The target is a putative transmembrane protein from Pseudomonadota.

Target sequence, possibly a single domain of the protein: MHTHTFTHPILPERKVRTGFHWSALVFGTLWAFSEGLIAQGGRLAGVDAIAALLVTLDRNATPEVTVAATGLFFVKNVYCGIRASDWLEDALRQAGYRRIP

Starting nanobody (VHH) binder, numbered sequentially rather than by an antibody scheme: QVKLEESGGGLVQAGRSLRLSCAASEHTSLYNYMGWFRQAPGKERESVAVINLGDDKPSYADSVKGRFTISRDNAKKTLYLQMNSLKPEDTAVYYCAALNLKMIGLTSWGQGTQVTVSS

All structures and binding changes here are computed predictions, not measurements.

How does D56G rate for predicted binding: helpful, harmful or neutral? Neutral, so the starting design remains the baseline. Binder position 56 lies in CDR2, where neither aspartate nor glycine keeps steady contact with the target. Removing the negative charge probably matters little because it has no partner across the interface.

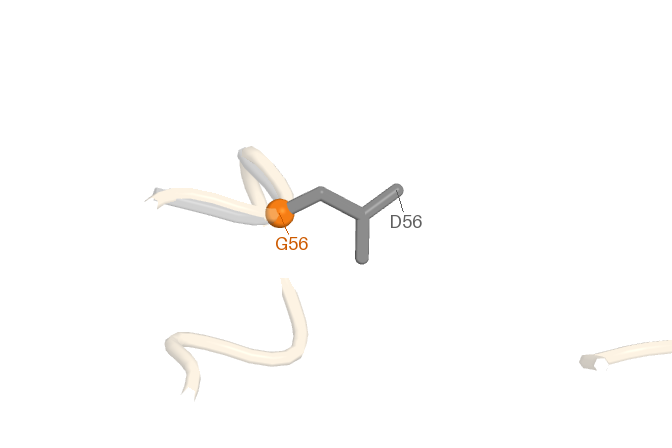
D56G, with no target residue near enough to draw; close-ups show the old side chain in gray, the new one in orange and target residues in blue. These views use one predicted model apiece and draw its polar contacts as dashes; the text counts only contacts that most of the models share.

Would the G105Y variant hurt the binder's grip on the target? Yes, it is predicted to weaken binding, and glycine stays. In CDR3, G105 forms a backbone-to-backbone hydrogen bond with target E35, whereas the tyrosine variant cannot be placed reliably. Glycine may allow a close approach or a loop shape that a side chain disturbs.

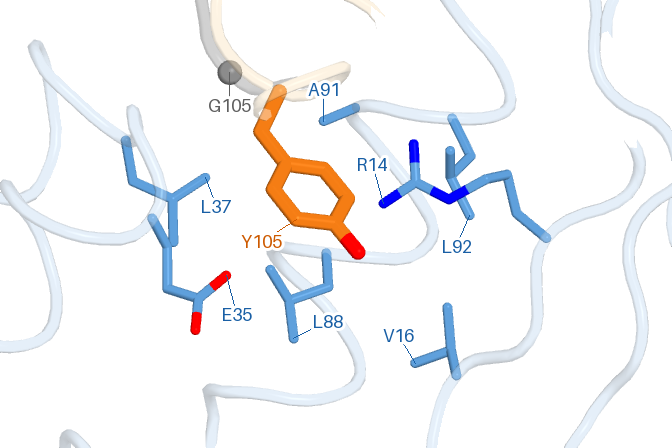
G105Y with target R14, V16, E35, L37, L88, A91 and L92.

Should I expect T107I to boost binding? Yes, a boost is predicted, and this variant becomes the baseline. Both residues at this CDR3 position rest against target A95. Isoleucine keeps threonine's branched shape without the hydroxyl, which plausibly suits alanine's methyl group. The gain comes even though binder L99 and I104 lose their packing on target A95, and binder L106 its packing on target G36.

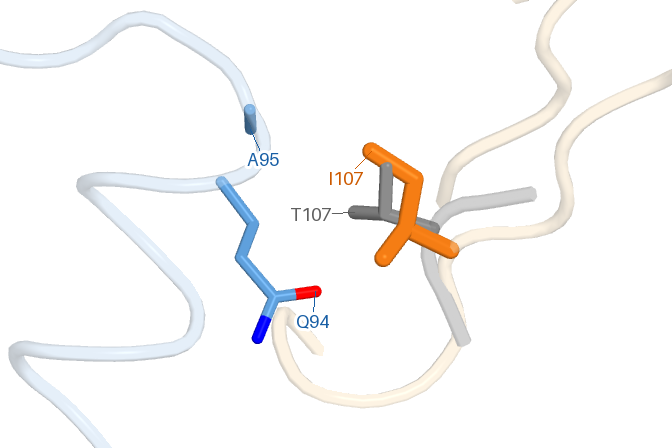
T107I beside target Q94 and A95.

Is L99A predicted to help, hurt or make no difference? It hurts, so leucine is retained. In the baseline, this CDR3 residue only grazes target L11, yet with alanine no dependable binding arrangement emerges. So faint a contact does not explain the decline, though leucine might support the shape of the loop.

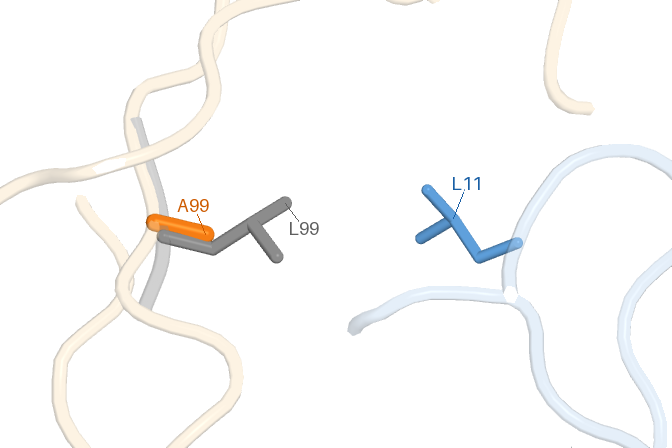
L99A near target L11.

Would D56G loosen the binder's grip now that T107I is in place? No, predicted binding holds steady, and the mutation is not adopted. This CDR2 position has no lasting contact with the target before or after the change.

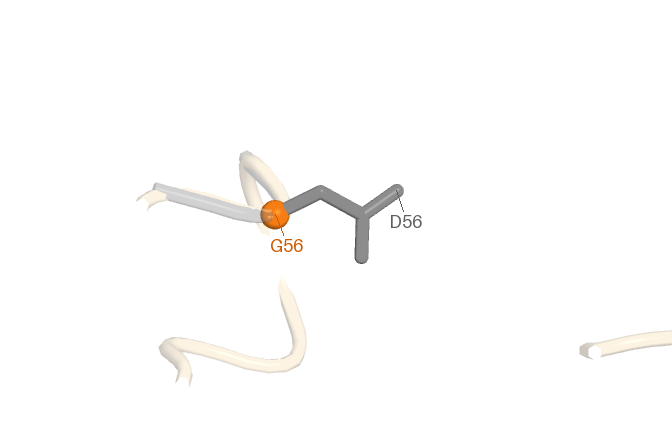
D56G, with no target residue close enough to show.

Should I expect I107P to strengthen binding? No, expect a large decline, and the baseline keeps isoleucine. Binder I107 lies against target A95, while the proline variant has no reliable placement. Proline restricts the backbone and lacks an amide hydrogen, so it may distort this end of CDR3 despite being nonpolar.

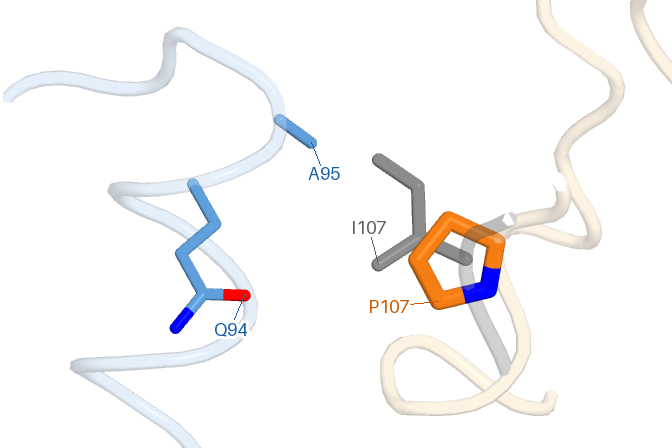
I107P with target Q94 and A95.

How does I107S rate: helpful, harmful or neutral? Harmful to predicted binding, so it is dropped. The packing between binder I107 and target A95 disappears, and serine finds no steady partner. A small polar side chain seems to offer too little nonpolar surface for this spot.

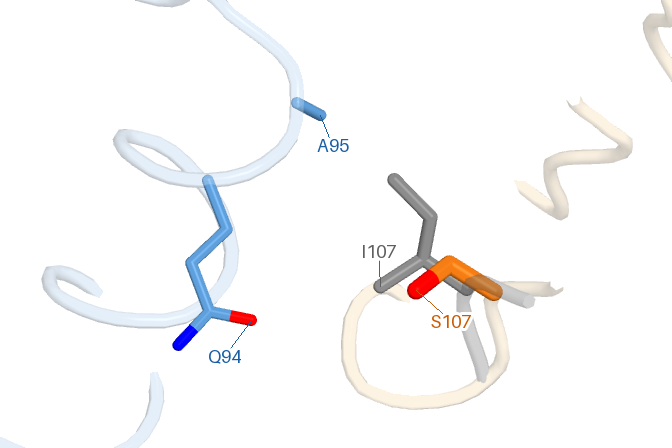
I107S alongside target Q94 and A95.

Would the V50N variant hurt the binder's hold on the target? Yes, weaker binding is predicted, and the baseline stands. V50 in CDR2 contacts target I10 and L11, two hydrophobic loop residues, while asparagine keeps only I10. Its polar amide is probably a poor match for this greasy patch, where it would shed water with little in return.

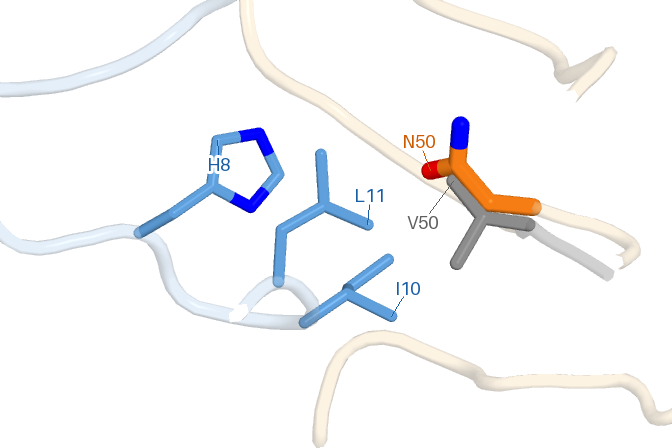
V50N with target H8, I10 and L11.

Should I expect G105D to improve binding? No, a decline is predicted, and glycine is kept. In place of glycine's backbone bond to target E35, aspartate packs against target L37, I38 and A39 and hydrogen-bonds to the backbone of I38, A39 and Q40. Binder M103 gains contact with target I38, and binder I104 gains a backbone bond to target G36 and packing on A95.

Meanwhile, binder S47 loses target I10, binder V50 loses target L11, and binder L101 loses its hydrogen bond to target R14. A side chain at 105 appears to shift the binder, and the new contacts seem not to repay the old ones.

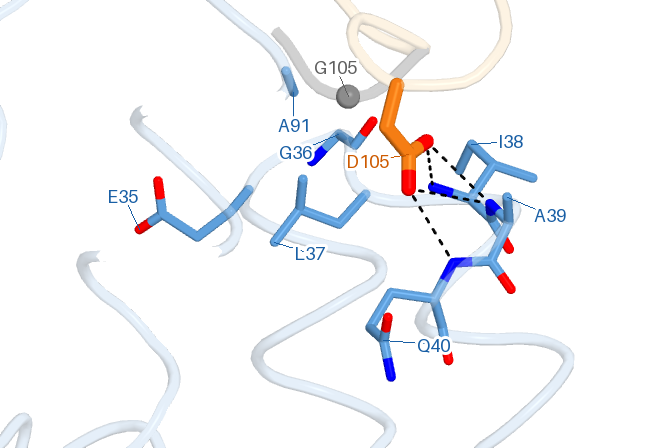
G105D among target E35, G36, L37, I38, A39, Q40 and A91.

Does I104Y help, hurt or leave binding alone? It is predicted to be neutral, so isoleucine stays. I104 in CDR3 touches target A91 and L92, both in a helix, and bonds backbone to backbone with target E35. Tyrosine keeps that bond, lies against target R14, V16, E35, L88 and L92, and hydrogen-bonds to the backbone of target K15.

Binder M103 also gains a backbone hydrogen bond to target R14, but binder L106 loses its bond to target G36. The site seems to accept a larger, mostly nonpolar side chain, with gains and losses roughly cancelling.

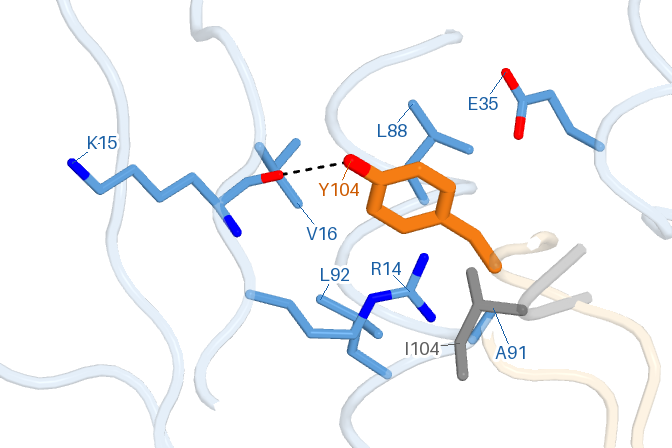
I104Y amid target R14, K15, V16, E35, L88, A91 and L92.

Would L106Y weaken the binder's grip? Yes, computed binding falls, and the variant is set aside. Both residues at this CDR3 position form a backbone bond with target G36, and tyrosine adds packing against target G36 and I38. The contacts do not account for the loss.

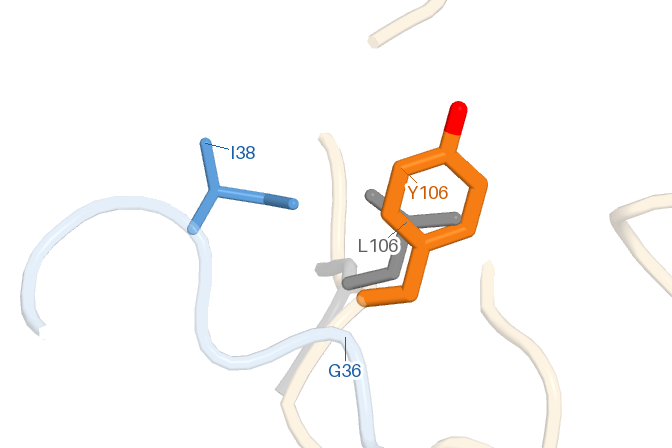
L106Y next to target G36 and I38.

Should I expect a boost from S59G? Yes, stronger binding is predicted, making S59G/T107I the baseline. Serine and glycine at this CDR2 position both merely brush target I10. Elsewhere, binder framework residue R45 gains a backbone hydrogen bond to target R98, while binder S47, V50 and L101 lose packing on target I10, L11 and P12, respectively. The benefit may be indirect, with glycine letting the binder settle differently.

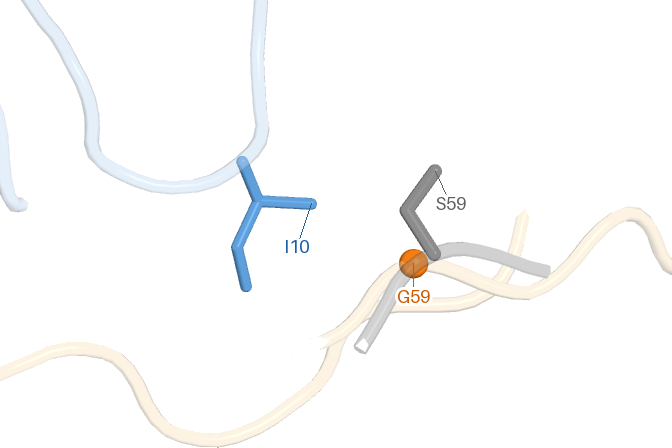
S59G near target I10.

How does D55S rate for expected binding: helpful, harmful or neutral? Neutral, and the baseline is unchanged. Neither aspartate nor serine at this CDR2 position engages the target consistently, which probably explains why the charge is dispensable.

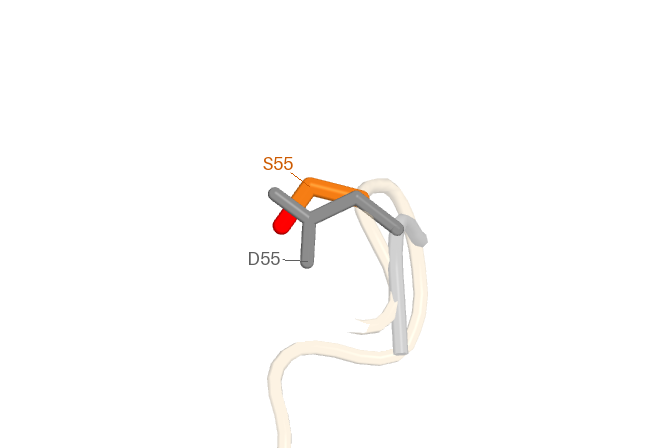
D55S, with no target residue within drawing distance.

Would D56G hurt the grip of the S59G/T107I baseline? No, binding is expected to hold steady, and aspartate remains. Even with glycine now nearby in CDR2, neither residue at binder position 56 makes a stable target contact.

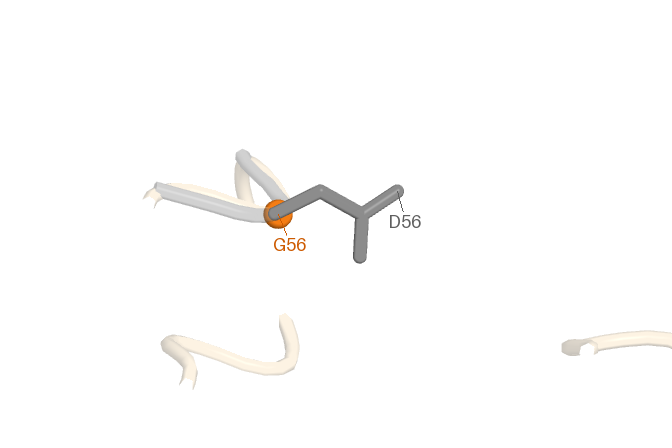
D56G, without any target residue near enough to appear.

Should I expect V50G to boost binding? Yes, a gain is predicted, and the baseline becomes V50G/S59G/T107I. Binder V50 rests on target I10, which glycine only skims. Binder S47 picks up target P9 and binder I104 regains target A95, while binder I107 eases away from A95. Removing the side chain may give the target loop room to sit better, something the similarly sized replacement in V50N could not offer.

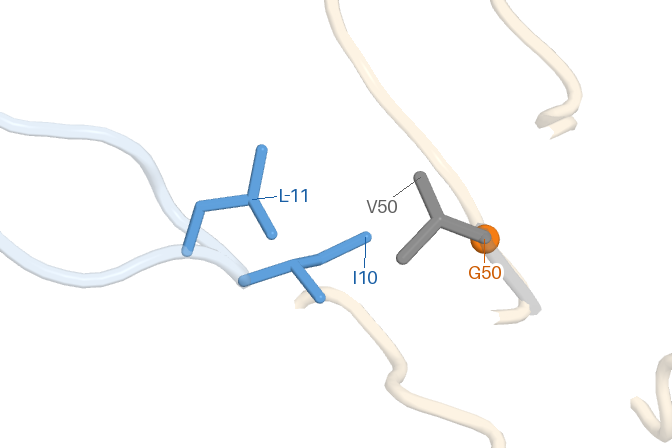
V50G beside target I10 and L11.

Is G50S helpful, harmful or neutral? Very harmful to predicted binding, so glycine stays. Where binder G50 hardly meets target I10, serine presses against it and hydrogen-bonds to its backbone. Binder S47 moves from target P9 to I10, and binder L101 from target L11 to P12. Binder M103 gains target E35, while binder I104 loses target A95. Even a small polar side chain appears to undo the fit that glycine permits, despite the added hydrogen bond.

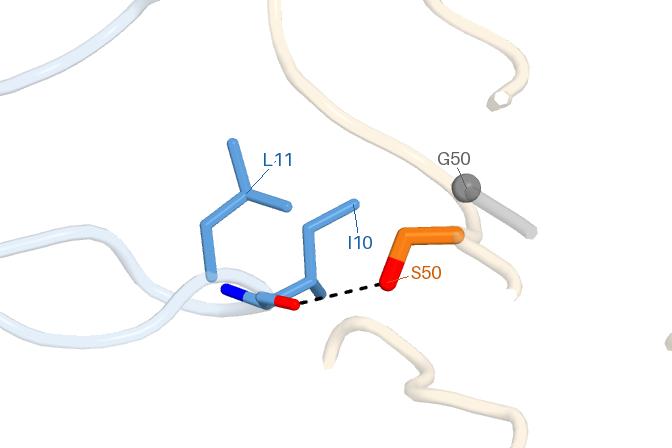
G50S with target I10 and L11.

Would the I107F variant loosen the binder's hold? Yes, it is predicted to weaken binding and is not kept. In this baseline, binder I107 only lightly touches target Q94 and A95. Phenylalanine leans on Q94, and binder M103 gains contact with target E35. Taken together, the variants at 107 suggest a preference for a medium-sized, branched, nonpolar side chain, with no benefit from extra bulk.

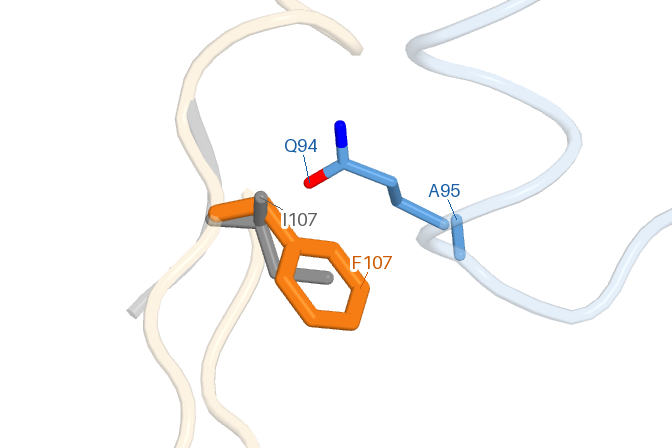
I107F next to target Q94 and A95.

Should I expect I104E to improve binding? No, expect a steep decline, and isoleucine is retained. Binder I104 nestles among target R14, A91, L92 and A95 while its backbone bonds to target E35. The glutamate variant yields no trustworthy arrangement. Burying a charge against the nonpolar face of the helix probably costs more than any attraction to R14 could return.

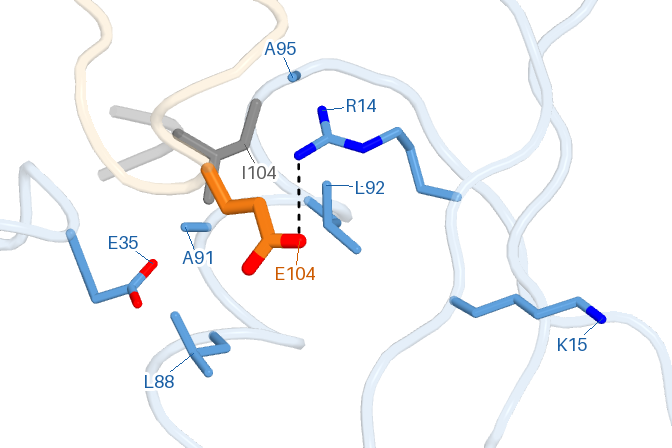
I104E among target R14, K15, E35, L88, A91, L92 and A95.

How does M103L rate: helpful, harmful or neutral? Strongly harmful in the prediction, so methionine remains. M103 in CDR3 lies against target S34 and G36, where a helix gives way to a loop, whereas leucine contacts target E35 instead. Both side chains are hydrophobic, so shape is the likely cause: slender, flexible methionine may fit where branched leucine cannot.

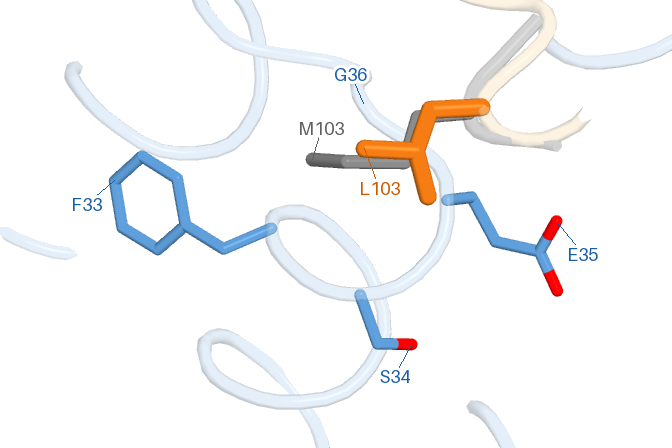
M103L with target F33, S34, E35 and G36.

The best design overall is V50G/S59G/T107I. It is predicted to bind far better than the starting nanobody, and its interface is modelled with confidence.

Final sequence: QVKLEESGGGLVQAGRSLRLSCAASEHTSLYNYMGWFRQAPGKERESVAGINLGDDKPGYADSVKGRFTISRDNAKKTLYLQMNSLKPEDTAVYYCAALNLKMIGLISWGQGTQVTVSS

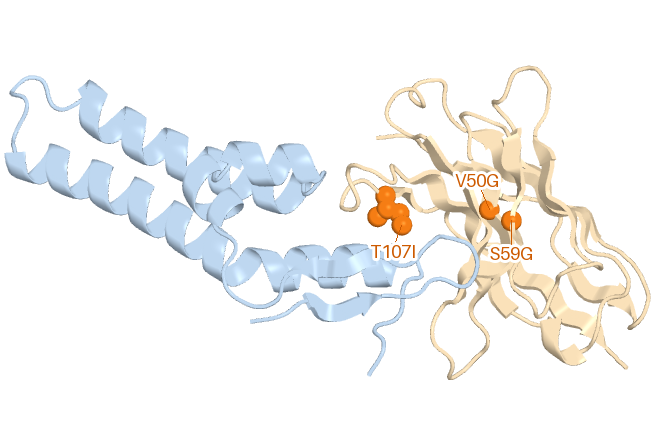
The whole final complex, with the target in pale blue, the binder in pale orange and the side chains that differ from the start as orange spheres.

Against this target, the predictions favor a binder whose CDR3 carries most of the interface. The backbones of binder I104 and G105 bond to target E35, that of binder L106 to target G36, and that of binder L101 to target R14. Around these bonds, they favor methionine at 103 against target S34 and G36, glycine at 105, and leucine at 99 and 106. Binder position 104 suits a largely nonpolar side chain facing target A91, L92 and A95, with tyrosine doing about as well as isoleucine. Isoleucine is the best residue tried at 107, although its final contact is light.

Outside CDR3, binder Y33 meets target L11, S47 meets target P9, and F37 joins L99 on target A95. Glycine is favored at binder positions 50 and 59, possibly because it leaves room for the target loop around I10, though V50G is tested only with S59G present. The mutations tried at binder positions 55 and 56 make little difference.

The predictions disfavor polar side chains at binder position 50, alanine at 99, leucine at 103, glutamate at 104, tyrosine or aspartate at 105, tyrosine at 106, and proline, serine or phenylalanine at 107. Added contacts alone are a poor guide here, since several variants gain them and still lose predicted binding.